Reading a minibinder's interface with an HrcA domain protein

The starting design is a 64-residue minibinder that lays a strand along an edge strand of its target and rests a long helix against the target's helices. That target is a winged helix-turn-helix transcription repressor HrcA DNA-binding domain-containing protein from a Candidatus Bathyarchaeota archaeon.

Target sequence: MKAKIRLHVEYENLKESFEGDVDEVLKALIQFLYRVHPYVEAVSKLIWTPDLRQLMEKIPEYCKLTPEGDFILIKSPPSSEQSILLILALAYLSHKLGKRSDEFVASQEISKTINKAEKTVRNILTELTKVNAVERVDKGRYKITSYGLRKVEEIMAE

Starting binder: SRVLEDILLLKDADGKTLRFTITIISDATPEEMERMMEEFKNYLRFIISTYNEYRRIGQRLMNQ

In silico complex, binder last:
């Protein structure tokens, strides 16, 4: 059976309480935040962002961070390309959750995680960059783009 | 039913504190309850991170 959540928030001299299942409480919190700063709601309508629930529920089925901050694969998708995208999506998510200082990943870290030669990983990253699924942020480090995140959502929907 | 309560403090884009008091009520085992609490905290972290990002974007647009 599902859990019942009570959430009490104190912010900017306002106090509010919400109760319900997870989805109801999270929606109520978002509406509260929009009331505090209505401009935030306008920005949210102009900017595409990935599905929070999908990312948080599904990415851990494929890969996780260890307590030491290393990537591990839990469930290998059909290709190294998909594995690389999932690792970069996990870095993005981890950064959003405050578990990484940034969303950038070195090709060496990817090579170690998927157990492929670094040259092979860099070649795949080059192809992903050409199609705008990944962006090279400096020598040897990469981040996922919004297009890449959409590709990851498609991978996890299968 | 079991009850698990915890507090989570997060910061907004201006450094102001959001204080969350979270109560989970469920028939789940204590281990499952702790996992639910950590998962819920992660939802809150993601929401506040996105809220902060949208505030920063809005602030930059207003300052141009």
């Amino acid at each position: 059976m599902k859990a019942k959540i009570r959430l009490h928030v104190e912010y900017e001299n306002l106090k509010e309480s919400f109760e319900g299942d997870v989805d109801e409480v999270l929606k109520a919190l978002i509406q509260f935040l929009y009331r505090v700063h209505p401009y935030v709601e306008a920005v949210s309508k102009l900017i595409w962002t990935p599905d929070l629930r999908q990312l948080m529920e599904k990415i851990p089925e494929y890969c996780k961070l260890t307590p030491e901050g290393d990537f591990i694969l839990i469930k290998s998708p059909p290709s190294s390309e998909q594995s690389i995208l999932l690792i970069l999506a996990l870095a993005y998510l981890s950064h959003k959750l405050g578990k990484r200082s940034d969303e950038f990943v070195a090709s060496q870290e990817i090579s170690k995680t998927i157990n492929k030669a670094e040259k092979t990983v860099r070649n795949i990253l080059t192809e992903l960059t050409k199609v705008n699924a990944v962006e090279r942020v400096d020598k040897g480090r990469y981040k996922i783009t919004s297009y890449g995140l959409r590709k990851v959502e498609e991978i996890m929907a299968e | 039913s079991r009850v698990l309560e915890d507090i989570l403090l997060l910061k907004d884009a201006d450094g102001k504190t959001l204080r969350f008091t979270i109560t989970i009520i469920s028939d789940a085992t204590p281990e499952e309850m702790e996992r639910m609490m950590e998962e819920f905290k992660n939802y809150l972290r993601f929401i506040i991170s996105t809220y902060n990002e949208y505030r920063r974007i809005g602030q930059r647009l207003m300052n141009q």

Every structure and binding effect here is computed, and none is measured.

Binder R19, T21, T23 and I25 make backbone hydrogen bonds to target E10, H8, R6 and K4. Along the binder helix, F40, Y43, F46, I47, Y51 and Y54 meet a largely hydrophobic surface. Each variant makes replacements in the incumbent, the best design so far, and is compared with it.

Does the I47Y, T50Q variant show enhanced predicted affinity over the starting design? No, it is comparable. In the binder helix, Y47 keeps isoleucine's contacts with target L26 and I30 but loses L29. Q50 hydrogen bonds to target T49 instead of K96, which binder S49 picks up, so the polar contacts may simply be redistributed.

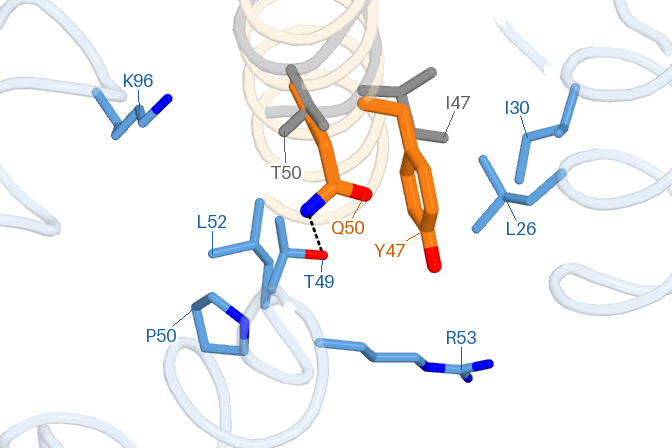
I47Y and T50Q near target L26, I30, T49 and K96, with old side chains gray, new ones orange and target residues blue. Dashes in these pictures mark polar contacts in a single prediction; the text goes by what most predictions agree on, which may be fewer bonds.

How would you rate I25Y with I47P: helpful, harmful or neutral? Neutral, by prediction. On the binder strand, Y25 loses contact with target R6 but keeps the backbone bond to K4. P47 retains only target I30. Proline usually strains a helix, and the contacts do not explain this tolerance.

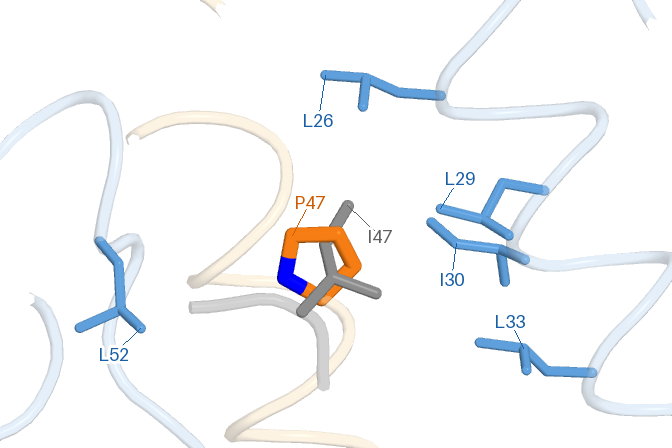
I47P beside target L26, L29 and I30.

Does F20A with R45F compromise recognition of the target? No, modelled recognition is about the same. The binder strand gives up a ring lying against target L7, V9 and L29, while in the helix F45 meets target L97 as arginine did. New contacts from binder L18 and I48 may offset the loss.

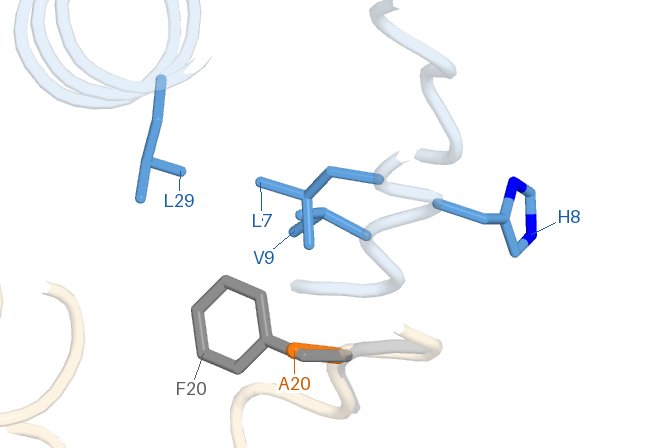
F20A beside target L7, H8, V9 and L29.

If you tried E39R with R55M, what would you anticipate? The prediction is an improvement, and this variant becomes the incumbent. Both positions are in the binder helix. Residue 39 only grazes the target before and after, but sheds a negative charge near target E57. M55 loses arginine's hydrogen bond to target Y11 and stays against H37, where an uncharged chain may sit more easily. Either replacement could be responsible.

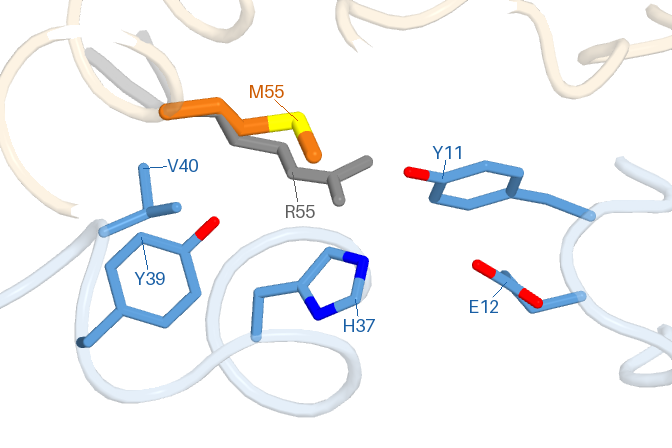
R55M beside target Y11, H37, Y39 and V40.

Does the R39E, Y54L variant show enhanced predicted affinity over the new incumbent? No, it is comparable. Binder E39 again brings a like charge near target E57, without evident cost in this pairing. L54 loses contact with target T49 but still covers V40, V43, S44 and I47, suggesting that hydrophobic bulk can do much of tyrosine's job.

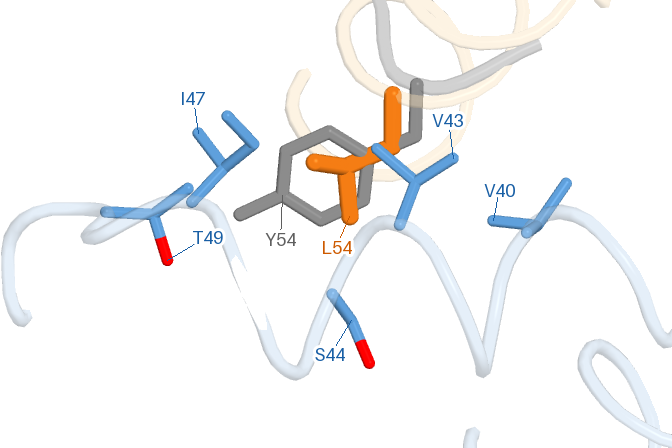
Y54L beside target V40, V43, S44, I47 and T49.

Does T50K with Q59R help, hurt or leave binding alone? It is predicted to help, and both replacements are carried forward. Yet the binder helix loses hydrogen bonds to target K96 and Y39: K50 merely brushes target T49 and Y92, and R59 brushes Y39. Elsewhere, binder A28 reaches target M1, and binder Y51 regains a hydrogen bond to target Y11. The edited residues' own contacts do not explain the gain.

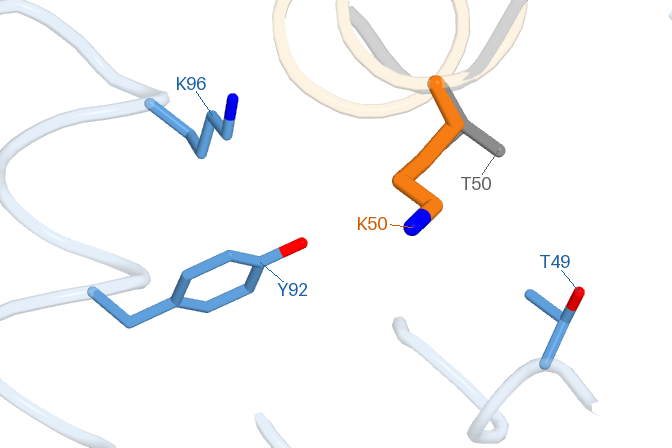
T50K beside target T49, Y92 and K96.

Is recognition compromised by T21E with Y51F? Yes, in the model it is. E21 keeps the binder strand's backbone bond to target H8 but puts a negative charge near E10. F51 stays against target Y11, L33 and V40, though without a hydroxyl it cannot hydrogen bond to Y11. Repulsion, the missing bond or both could account for the decline.

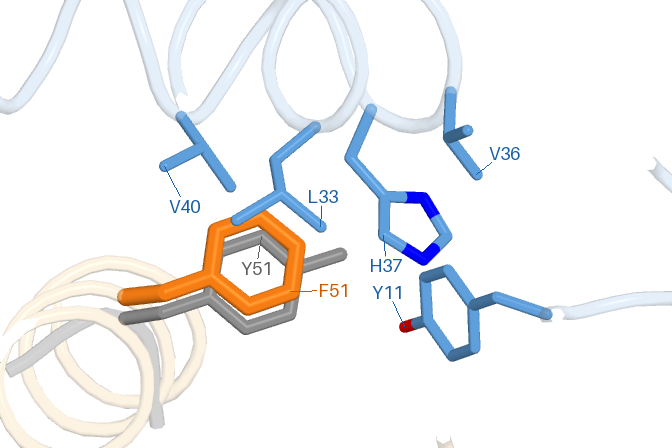
Y51F beside target Y11, L33, H37 and V40.

What would you anticipate from Y43F with M55A? Essentially no change in predicted binding. Binder F43 loses a hydrogen bond to target E57 but keeps its ring against V22, L26, R53 and M56, so the ring seems to matter more than the hydroxyl. A55 gives up target H37 and only skims Y39 and V40.

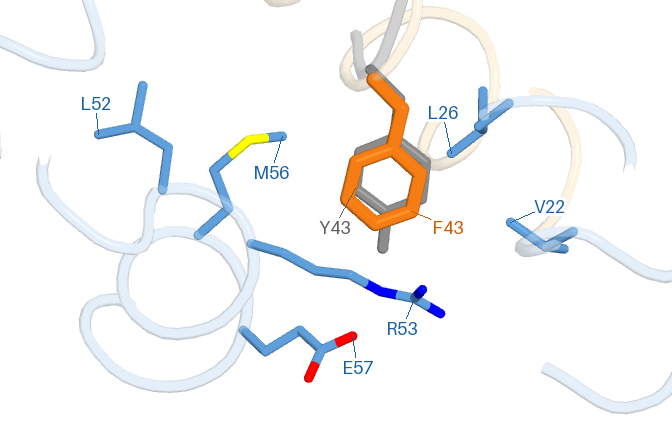
Y43F beside target V22, L26, R53, M56 and E57.

Does the A28R, R59Y variant have greater predicted affinity than the incumbent? No, the two are comparable. In the binder loop, R28 loses alanine's contact with target M1 and finds no lasting partner. Y59, like arginine, hardly reaches target Y39. Both positions appear peripheral.

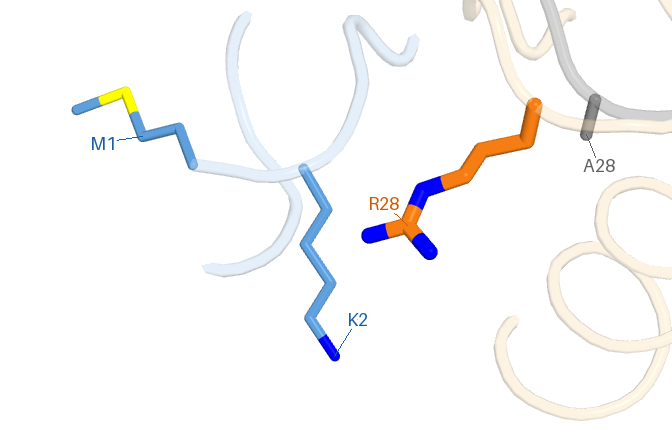
A28R near target M1 and K2.

Would you rate D27Y with Y51V as helpful, harmful or neutral? The computed effect is neutral. Binder loop residue 27 makes no stable contact either way. V51 keeps target L33 and V40 but lets go of Y11 entirely. That bond therefore looks dispensable, which shifts suspicion for the earlier decline toward T21E without proving it.

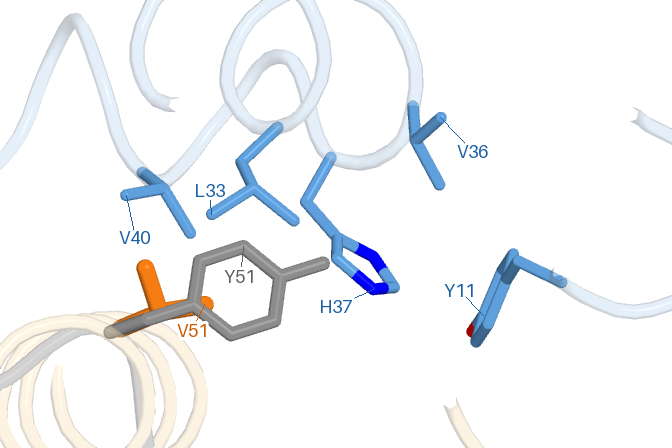
Y51V beside target Y11, L33 and V40.

Does R19M with T23V compromise recognition? No, predicted recognition is unaffected. M19 trades a salt bridge with target E10 for simple packing against it, and both binder positions keep their backbone bonds, to target E10 and R6. Strand pairing uses main-chain atoms, which probably explains the freedom in these side chains.

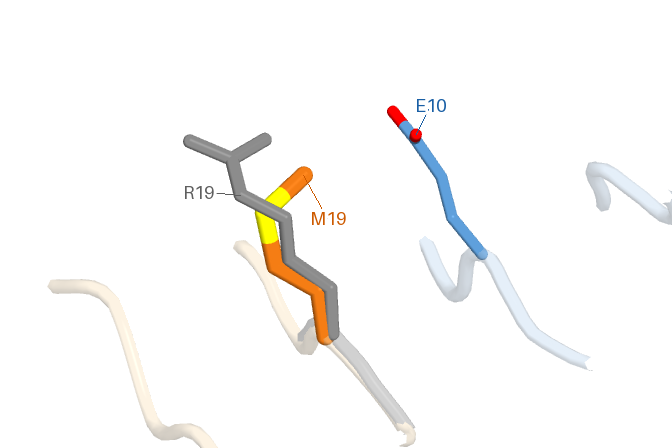
R19M beside target E10.

Suppose you tried Y43N with F46I: what would you expect? A decline in predicted binding. Binder N43 retains only target L26, losing V22, R53, M56 and the bond to E57. I46 keeps target L52 but exchanges Y92, L93 and K96 for M56 and L97. Removing two neighbouring rings probably leaves this surface poorly filled, though their shares cannot be separated.

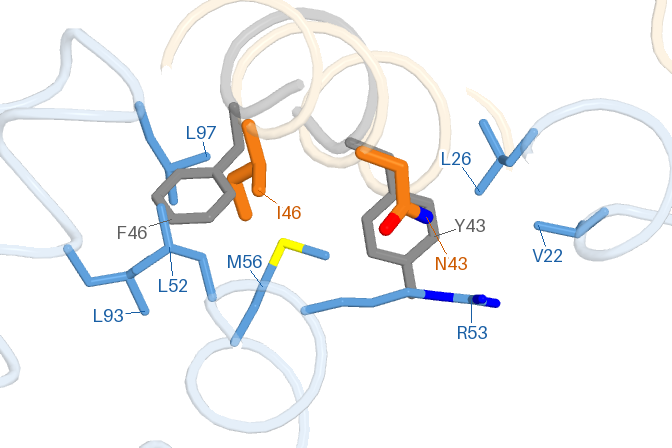
Y43N and F46I among target V22, L26, L52, R53, M56 and L93.

Does the S26T, L44A variant show enhanced affinity in the model? No, it is comparable. On the binder strand, T26 stays against target A3 but drops a hydrogen bond to the K2 backbone. In the helix, A44 is too short to reach target L7, a loss perhaps cushioned by binder F20 and F40, which also cover it.

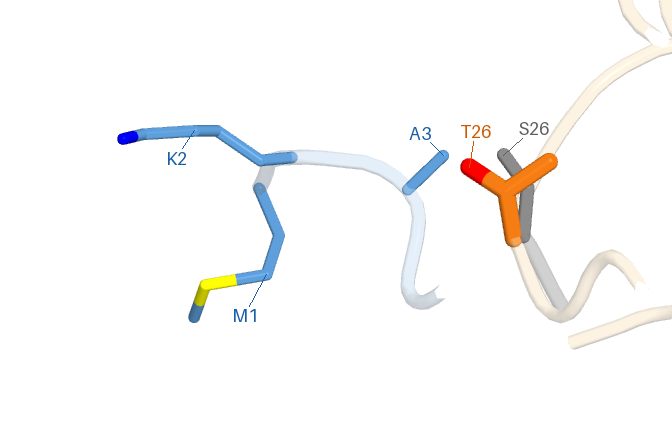
S26T beside target M1, K2 and A3.

How does D12N with M55F rate: does it help, hurt or do neither? It hurts predicted binding. On the binder's first strand, N12 keeps its bond to target Y11 and removes a like charge near E12. F55 extends beyond target H37 to Y39 and V40, while binder Y51 loses Y11. The larger ring may crowd this corner, but the cause is uncertain, since Y51V also loses Y11 without evident cost.

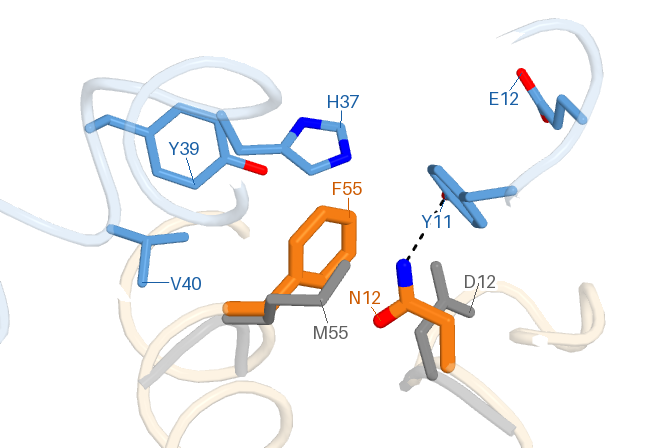
D12N and M55F near target Y11, E12, H37, Y39 and V40.

Does R45Y with R59K compromise recognition of the target? Yes, modelled recognition is compromised. Binder Y45 keeps target L97 and adds both packing against K96 and a hydrogen bond to its backbone. K59 remains at the fringe of target Y39. These contacts offer no explanation, and they show that added interactions need not improve a prediction.

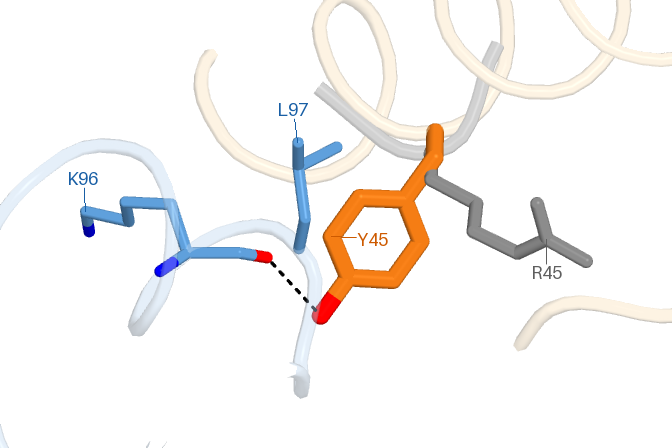
R45Y beside target K96 and L97.

If you tried N42L with I57L, what would you anticipate? The model gives a decline. In the binder helix, residue 42 switches from target L97 to M56, while L57 keeps target I47 but loses V43. Binder F46 also trades target K96 for L97. Shape may matter here more than hydrophobicity, although neither replacement is tested alone.

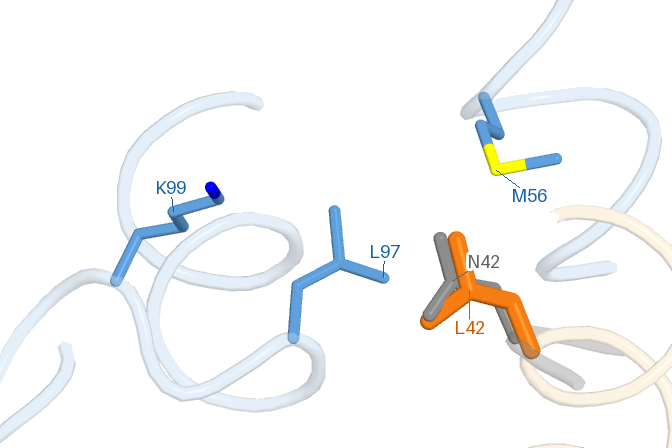
N42L near target M56, L97 and K99.

Does the K16R, Y54N variant show enhanced predicted affinity over the incumbent? No, it is diminished. On the binder strand, R16 preserves the salt bridge with target E12. N54 keeps only target V43, losing V40, S44 and the bond to T49. Since leucine is tolerated at 54, lost hydrophobic coverage is the likelier cause.

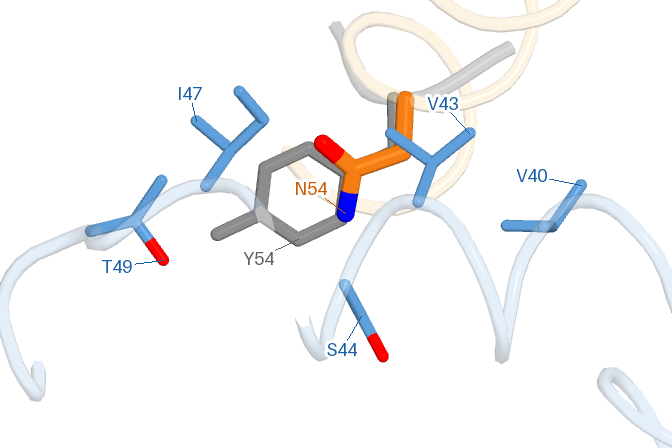
Y54N beside target V40, V43, S44 and T49.

Is T23I with D27Y helpful, harmful or neutral? It is neutral for predicted binding. Binder I23 keeps its backbone bond to target R6 and adds side-chain packing there, while Y27 again finds no lasting partner. Like valine, isoleucine shares threonine's branched shape, which suits a strand.

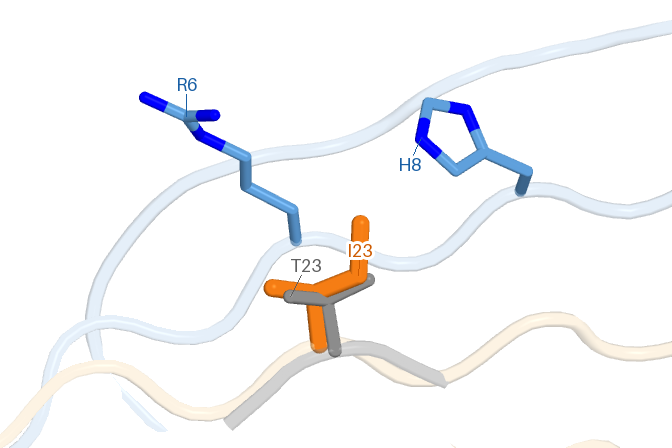
T23I beside target R6 and H8.

The best design overall carries E39R, T50K, R55M and Q59R. It is predicted to bind better than the start, with a confidently modelled interface.

Final binder: SRVLEDILLLKDADGKTLRFTITIISDATPEEMERMMERFKNYLRFIISKYNEYMRIGRRLMNQ

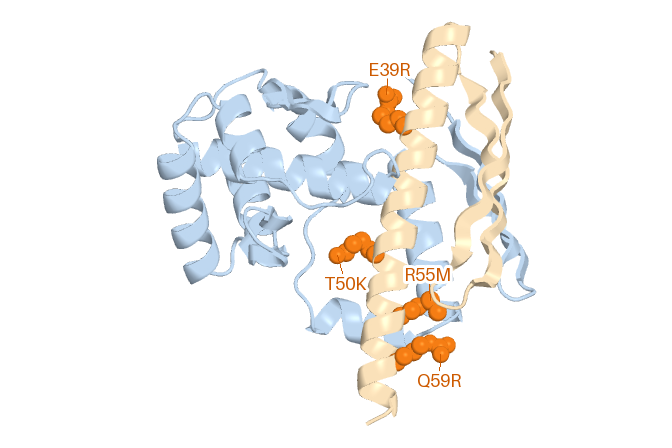
The final complex, with the target pale blue, the binder pale orange and side chains that differ from the start as orange spheres.

What does this target want from a binder? The predictions favor a strand paired through binder positions 19, 21, 23 and 25 with target E10, H8, R6 and K4. Its side chains have some freedom, although an acid at 21, near target E10, is suspect.

On the binder helix, they favor a ring at 43 against target V22, L26 and M56, phenylalanine at 46 against target L52 and L93, and a sizeable hydrophobic residue at 54 over target V40 and V43. Binder F40 is also widely packed but never varied. Position 51 accepts tyrosine or valine against target L33, and 55 accepts methionine or alanine. The best design also has positive side chains at 39, 50 and 59, for reasons the contacts leave unclear.

The replacements most worth avoiding are small polar residues at 43 or 54, and possibly a ring at 55. The pairs N42L with I57L and R45Y with R59K are also disfavored. Because every variant changes two residues, each lesson about a single position remains an inference.